# Designing a minibinder against cnidarian LAMTOR4

The target is late endosomal/lysosomal adaptor and MAPK and MTOR activator 4 (LAMTOR4), from Cnidaria. Its binding site combines a strand edge with a neighboring helix, loops and a largely hydrophobic sheet face.

Target sequence: MSGSSSLLMGIDKIADNSGYFVLNREGAVLSSAGDLENDEETANQILDIIYSASKVSLSKKDDEYFQRISLIYSEFVLLVTVCNSRIFVVKRPLAKSDKNE

Starting binder, 93 residues: MSRPSLPAMVVIITSKGRRILLPSPRPGGPIQFFWKDDEGDVVISVFDNPDSPAKTLKVEDEEVKELLLRKLEQYREEVLEDDEKFDEVIRRQ

Structure prediction before any mutation:
């Protein structure tokens, strides 16, 4: 198993994957592909959201954390999850709401 | 090079299933998080400056509260299922 295969954790095999990237906790792009390849602007936007969200106190017990983020666009969605001190982002088409015909 | 594409909405799901809404997520604009606290109040978390902890304020206006609750439920079923499946794929590795 190469390090790049374990780095991706299956993100490259997700159905309808229009692009992805994997970031470390410092924000460096460890891998990227498709529509998200070299998209530093999107990566910085996601990092800004994660950083800001981390400063919100959700409970007095400090036992709740931000796990999943969805950035919802008109025709696609960016799905974000944080796992193993890395940030995984996939771009997928947004399932269209039905049209009344 | 052209104008940046901005999402219509950002939804965050916490480890306990709580929903947090970030409307109008623009670079350089104010970041505000709308959510429901443990007491069931609709609250807004805001920042005095980029490095400060968030201040959390209760929403008292009933019209604003109703609007925020409606937005917190928007895109609920399709996106949340897709998001949950993605998270499961990553975490089961």
């Amino acid at each position: 198993m190469s390090g790049s295969s374990s780095l991706l954790m299956g993100i490259d095999k997700i159905a309808d994957n229009s692009g992805y990237f994997v970031l470390n906790r410092e924000g460096a792009v460890l891998s990227s592909a498709g529509d998200l390849e070299n998209d530093e602007e999107t990566a910085n936007q996601i990092l800004d959201i994660i950083y800001s969200a981390s400063k919100v106190s959700l409970s007095k017990k400090d036992d709740e954390y931000f796990q999943r983020i969805s950035l919802i666009y008109s025709e696609f969605v960016l799905l974000v999850t944080v796992c193993n001190s890395r940030i995984f982002v996939v771009k997928r088409p947004l399932a269209k709401s039905d049209k009344n015909e | 090079m052209s104008r940046p594409s901005l999402p219509a909405m950002v939804v965050i799901i916490t480890s306990k299933g709580r929903r947090i809404l970030l409307p109008s997520p623009r670079p350089g604009g104010p970041i505000q998080f709308f959510w429901k606290d443990d007491e069931g109040d609709v609250v807004i978390s805001v920042f005095d400056n980029p490095d400060s902890p968030a201040k959390t304020l209760k929403v008292e206006d009933e019209e604003v509260k109703e609007l925020l609750l409606r937005k917190l439920e928007q895109y609920r079923e399709e996106v949340l299922e897709d998001d949950e499946k993605f998270d499961e794929v990553i975490r089961r590795q």

All structures and binding changes here are computed by modelling each variant's interface, and none is measured. Each design builds on, and is compared with, the best design so far.

## Ser15Lys and Pro50Asp

What happens when two binder loops gain charges? Ser15 packs against and hydrogen-bonds to the target's Tyr65, while Pro50's backbone bonds to the target's Lys55.

The pair is predicted to weaken binding. Lys15 keeps only the backbone pairing and Asp50 hardly reaches Lys55, so lost loop contacts may be responsible. Neither substitution is kept.

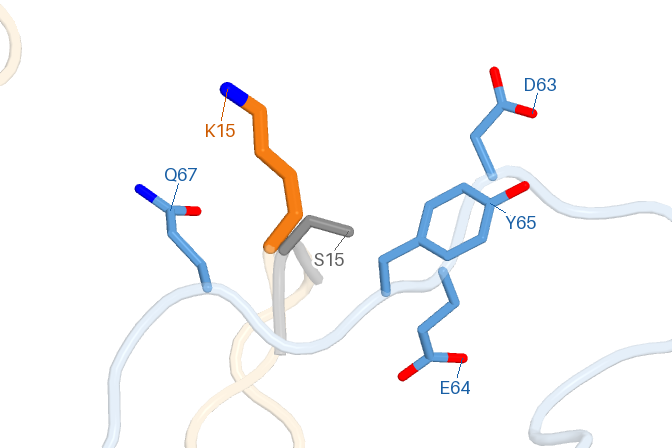
Ser15Lys near the target's Glu64 and Tyr65, with the old side chain gray, the new one orange and target residues blue. The close-ups each come from a single predicted structure, whose polar contacts are dashed; the text counts only contacts that most of the models share.

## Ser15Arg and Asp83Asn

How do arginine at 15 and a neutral amide at 83 fare? Ser15 touches the target's Tyr65, and Asp83, on the binder's second helix, forms a salt bridge with the target's Arg68.

Predicted binding strengthens, and both substitutions carry forward. Arg15 keeps the backbone pairing. Asn83 gives up the salt bridge but still packs on Arg68, adding the target's Leu79 and a hydrogen bond to its Ser70. An amide may suit this partly hydrophobic spot, though the two effects are not separated.

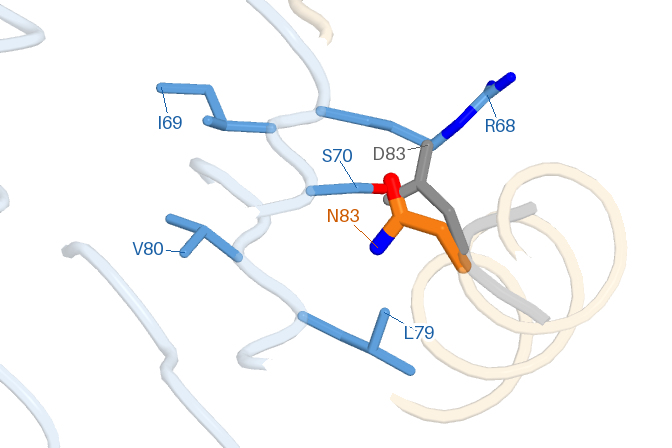
Asp83Asn with the target's Arg68, Ser70 and Leu79.

## Val11Ala and Arg18Phe

What if one strand residue shrinks and another turns aromatic? The binder's Val11 pairs its backbone with the target's Ser70, and Arg18 forms a salt bridge with the target's Glu64.

This design is predicted to weaken binding. Ala11 retains the pairing, but Phe18 finds no lasting partner and the binder shifts. Losing the charge pair is a plausible cause.

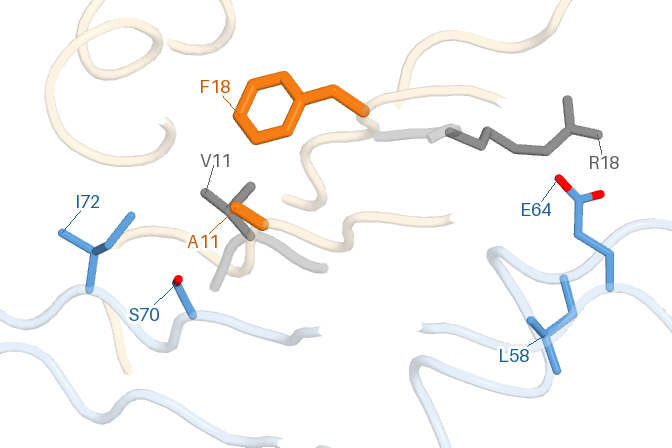
Val11Ala and Arg18Phe with the target's Glu64 and Ser70.

## Met1Gln and Glu78Arg

Does a charge reversal on the second helix matter, alongside a new first residue? The binder's Met1 has no stable contact, and Glu78 rests against the target's Ser97.

Predicted binding is essentially unchanged, so neither is kept. Gln1 stays free. Arg78 bonds to the target's Ser97 and Asp98 but also approaches its Arg92, so attraction and repulsion may cancel.

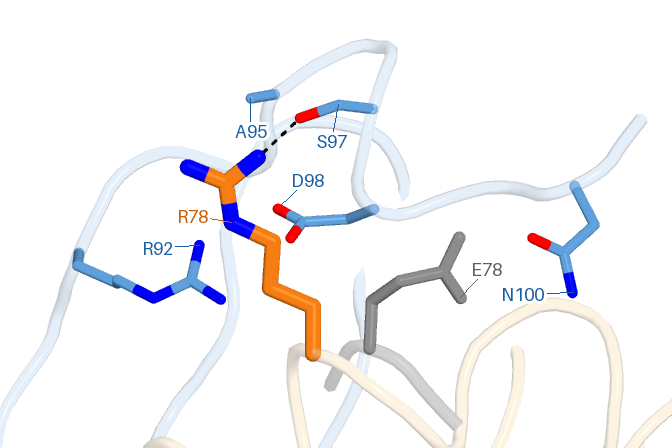
Glu78Arg near the target's Arg92, Ser97 and Asp98.

## Pro7Thr and Trp35Tyr

What do a more flexible loop residue and a smaller aromatic do? Pro7, just before the binder's first strand, touches the target's Leu71 and Tyr73. Trp35, on the third strand, covers the target's Val56 and Leu58.

Together they are predicted to weaken binding greatly. Tyr35 keeps both partners, while Thr7 only grazes the target and binder residue 8 loses its backbone bond to the target's Ile72. The strand end may loosen, or tyrosine may cover the patch less well.

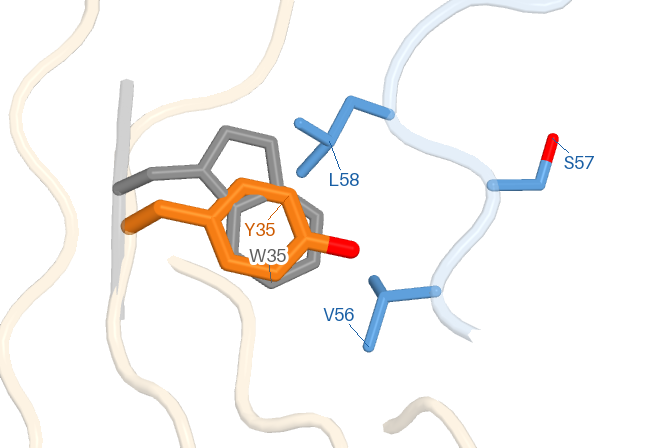
Trp35Tyr beside the target's Val56 and Leu58.

## Glu78Arg and Asn83Asp

How does arginine at 78 combine with restoring aspartate at 83? The binder's Glu78 touches the target's Ser97, and Asn83 meets its Arg68, Ser70 and Leu79.

The prediction is weaker binding. Arg78 makes only glancing contacts. Asp83 regains the Arg68 salt bridge and keeps Ser70, but loses Leu79. Since the earlier design with Arg78 is neutral, this suggests that asparagine suits position 83 better.

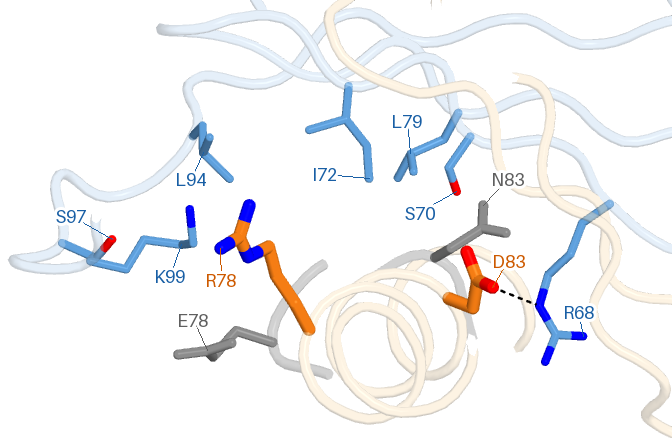
Asn83Asp and Glu78Arg with the target's Arg68, Ser70, Leu79 and Ser97.

## Ile12Trp and Asn83Trp

What comes of two tryptophans in the interface? Ile12, on the binder's first strand, packs against the target's Phe66 and Ile69, while Asn83 sits by its Arg68, Ser70 and Leu79.

Predicted binding weakens sharply. Trp12 additionally reaches the target's Ala53, and Trp83 its Val80 and Thr81, yet the binder's Arg15 and Phe33 lose contacts. The bulky rings may displace their neighbors.

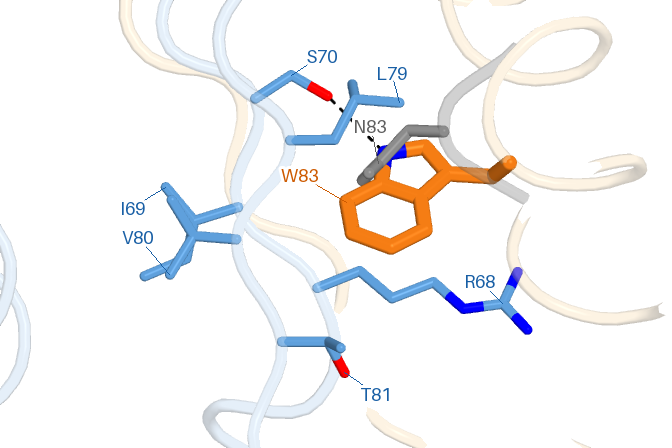
Asn83Trp with the target's Arg68, Leu79, Val80 and Thr81.

## Ala8Ile and Glu78Arg

What if arginine at 78 comes with a larger residue at the start of the first strand? The binder's Ala8 only pairs its backbone with the target's Ile72, and Glu78 touches the target's Ser97.

This combination is predicted to strengthen binding and becomes the best design so far. Ile8 keeps the pairing and adds packing on the target's Tyr73 and Ser74, while Arg78 meets its Ser97 and Asp98. Isoleucine, which favors strands, is the likelier contributor because earlier designs with Arg78 show no gain, but it is not tested alone.

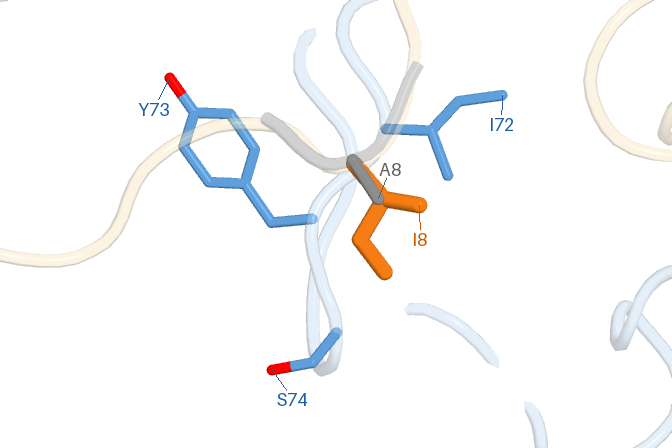
Ala8Ile beside the target's Ile72, Tyr73 and Ser74.

## Ser2Pro and Ile13Leu

How do a proline near the terminus and a leucine in the first strand behave? The binder's Ser2 has no settled partner. Ile13 pairs with the backbone of the target's Gln67 and Arg68 and packs on the latter.

Binding is predicted to weaken. Pro2 stays free and Leu13 makes the same contacts, so these offer no clear explanation. Leucine's lower strand preference might matter.

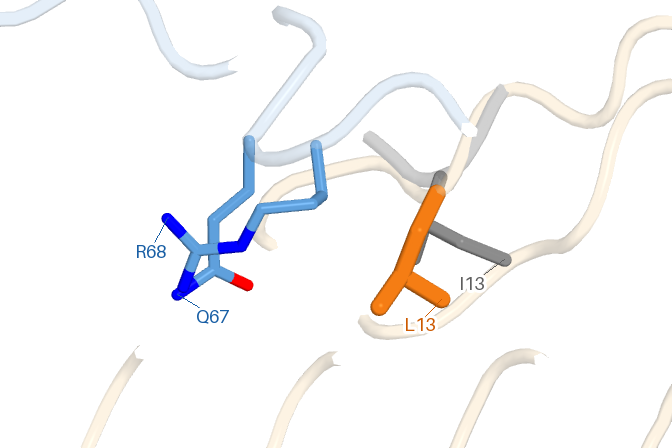
Ile13Leu alongside the target's Gln67 and Arg68.

## Arg3Pro and Trp35Tyr

What does tyrosine at 35 do when paired with proline at 3? The binder's Arg3 makes no lasting contact, while Trp35 lies on the target's Val56 and Leu58.

A large predicted weakening follows. Pro3 remains unengaged, and Tyr35 holds only Leu58. Both designs with Tyr35 fare poorly, suggesting that this patch prefers tryptophan's broader ring.

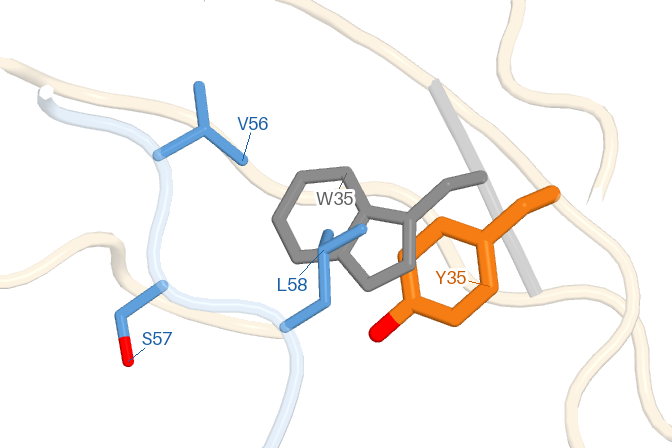
Trp35Tyr with the target's Val56, Ser57 and Leu58.

## Ser5Pro and Asp82Glu

What is the effect of a stiffer loop and a longer acid? The binder's Ser5 touches the target's Tyr73, and Asp82, on the second helix, forms a salt bridge with the target's Arg92.

The design is predicted to weaken binding substantially. Pro5 keeps Tyr73 and adds a backbone bond to the target's Gln45, but Glu82 merely brushes Arg92. The salt bridge may depend on length as well as charge.

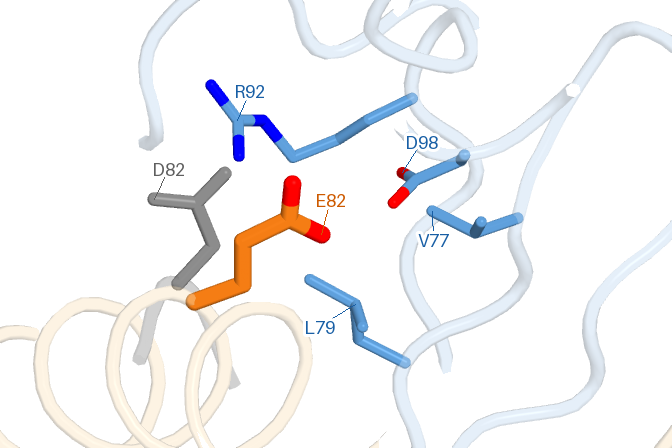
Asp82Glu near the target's Val77, Leu79 and Arg92.

## Ser2Pro and Val79Ser

What if proline at 2 accompanies a small polar residue on the second helix? The binder's Ser2 is free, whereas Val79 nestles against the target's Ile72, Val77 and Asp98.

Modelled binding becomes much weaker. Pro2 again has no partner, and Ser79 loses all that packing, only skimming the target's Ser70. A mostly hydrophobic patch is probably left uncovered.

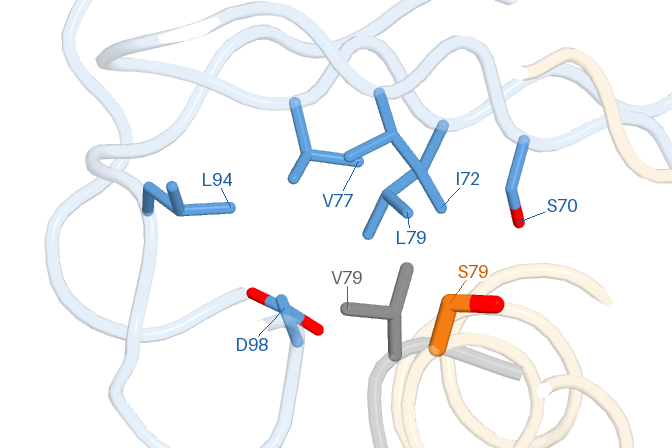
Val79Ser with the target's Ser70, Ile72 and Val77.

## Ile8Met and Phe33Trp

How do two different hydrophobic shapes fit? The binder's Ile8 contacts the target's Ile72, Tyr73 and Ser74, and Phe33, on the third strand, touches its Ala53 and Val56.

They are predicted to weaken binding markedly. Met8 keeps the same partners, while Trp33 abandons Val56, picking up the target's Ile49 and a hydrogen bond to its Ser52. Either methionine's flexibility or the repositioned ring could be responsible.

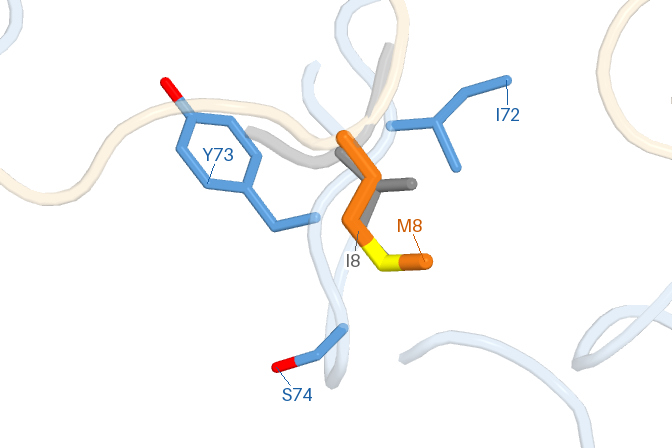
Ile8Met next to the target's Ile72, Tyr73 and Ser74.

## Val89Asn and Arg91Glu

What follows from an amide and an acid at the end of the second helix? The binder's Val89 touches the target's Ile14. Arg91 bonds to the backbone of the target's Val82 and packs on its Cys83.

Predicted binding weakens steeply and the binder shifts. Asn89 still meets Ile14, though it is a poorer chemical match. Glu91 loses both partners, probably because it cannot donate arginine's hydrogen bond.

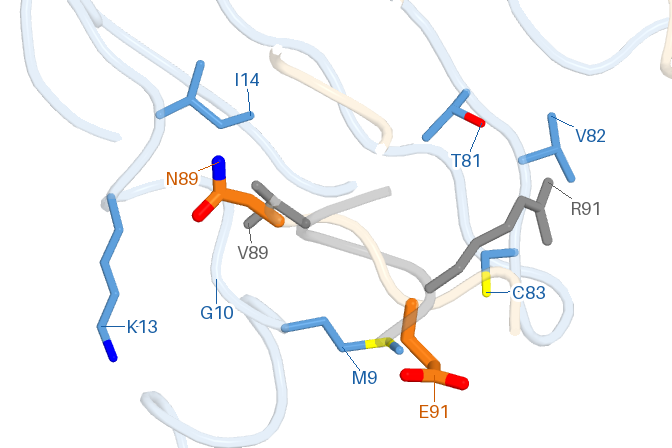
Val89Asn and Arg91Glu near the target's Ile14, Val82 and Cys83.

## Arg70Ile and Asp87Pro

What happens with a substitution in each binder helix? Arg70 has no regular target contact, while Asp87 hydrogen-bonds to the target's Gln67 and Thr81.

The predicted weakening is large. Ile70 stays unengaged, and Pro87 loses both bonds, lying instead against the target's Gly10 and Ile14. Proline may also distort the helix.

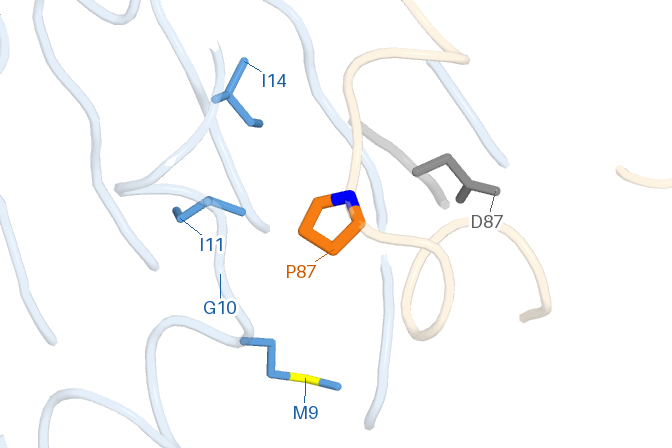
Asp87Pro near the target's Gly10 and Ile14, with the old binder laid onto the new pose.

## Leu22Lys and Phe47Tyr

How does the binder's sheet respond to more polarity? Leu22 lightly touches the target's Ile49, and Phe47 packs against its Ser52, Lys55 and Val56.

This pair is predicted to weaken binding considerably. Lys22 has no stable contact and Tyr47 keeps only Val56. The added charge or hydroxyl may disturb packing against the target's helix.

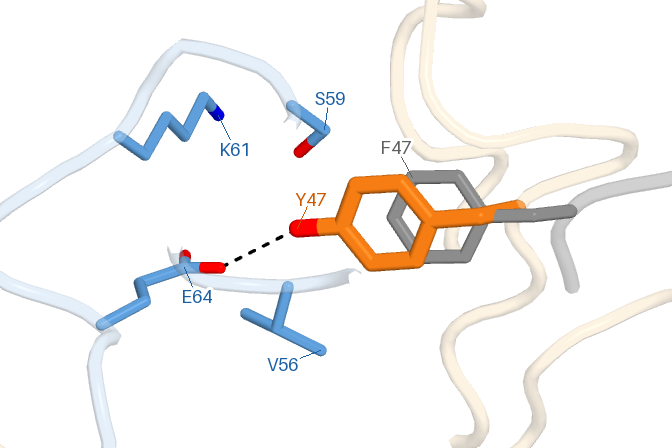
Phe47Tyr near the target's Val56 and Ser59, with the old binder laid onto the new pose.

## Asp51Asn and Tyr75Leu

What if one binder loop loses a charge and another a ring? Asp51 grazes the target's Lys55, and Tyr75 rests on the target's Ile72.

Weaker binding is predicted. Asn51 remains marginal, while Leu75 no longer reaches Ile72, perhaps leaving it more exposed.

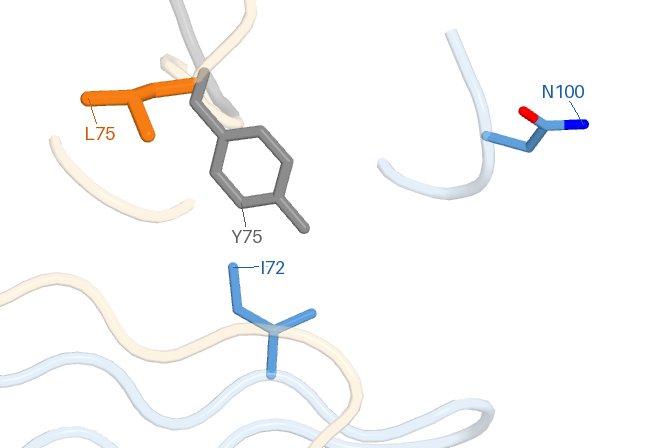
Tyr75Leu with the target's Ile72 and Asn100.

## The best design overall

The best design carries Ala8Ile, Ser15Arg, Glu78Arg and Asp83Asn. It is predicted to bind far more strongly than the start, with a confidently modelled interface.

Final sequence: MSRPSLPIMVVIITRKGRRILLPSPRPGGPIQFFWKDDEGDVVISVFDNPDSPAKTLKVEDEEVKELLLRKLEQYRERVLEDNEKFDEVIRRQ

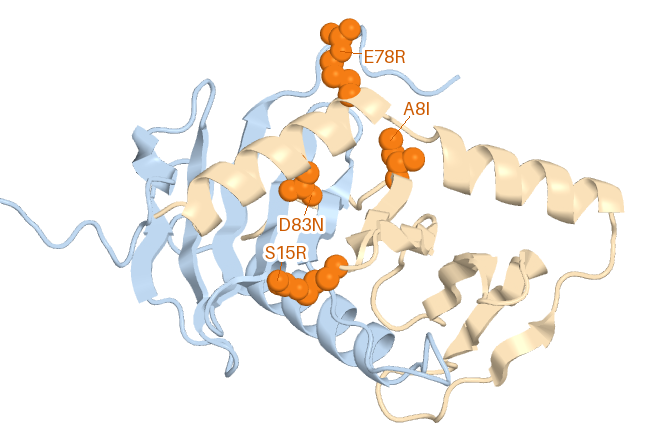
The final complex, with the target pale blue, the binder pale orange and side chains that differ from the start as orange spheres.

## What this target wants from a binder

The predictions favor a binder strand, residues 8 to 13, paired with the target's Gln67 to Ile72, with branched isoleucines at 8, 12 and 13. Beside it, they favor the binder's Phe33, Trp35 and Phe47 around the target's Val56, and Arg18 facing its Glu64.

On the second helix, they favor hydrophobic Val79, a short acid at 82, neutral asparagine at 83, and hydrogen bonds from Asp87 and Arg91. The binder's Phe86 and Ile90 cover the target's hydrophobic sheet face, though neither is varied. Arginines at 15 and 78 are compatible, with no separately established benefit.

Because substitutions come in pairs, individual preferences remain inferences. The predictions disfavor tryptophans at 12 and 83 together, tyrosine at 35, proline within the second helix and polar replacements at hydrophobic contacts.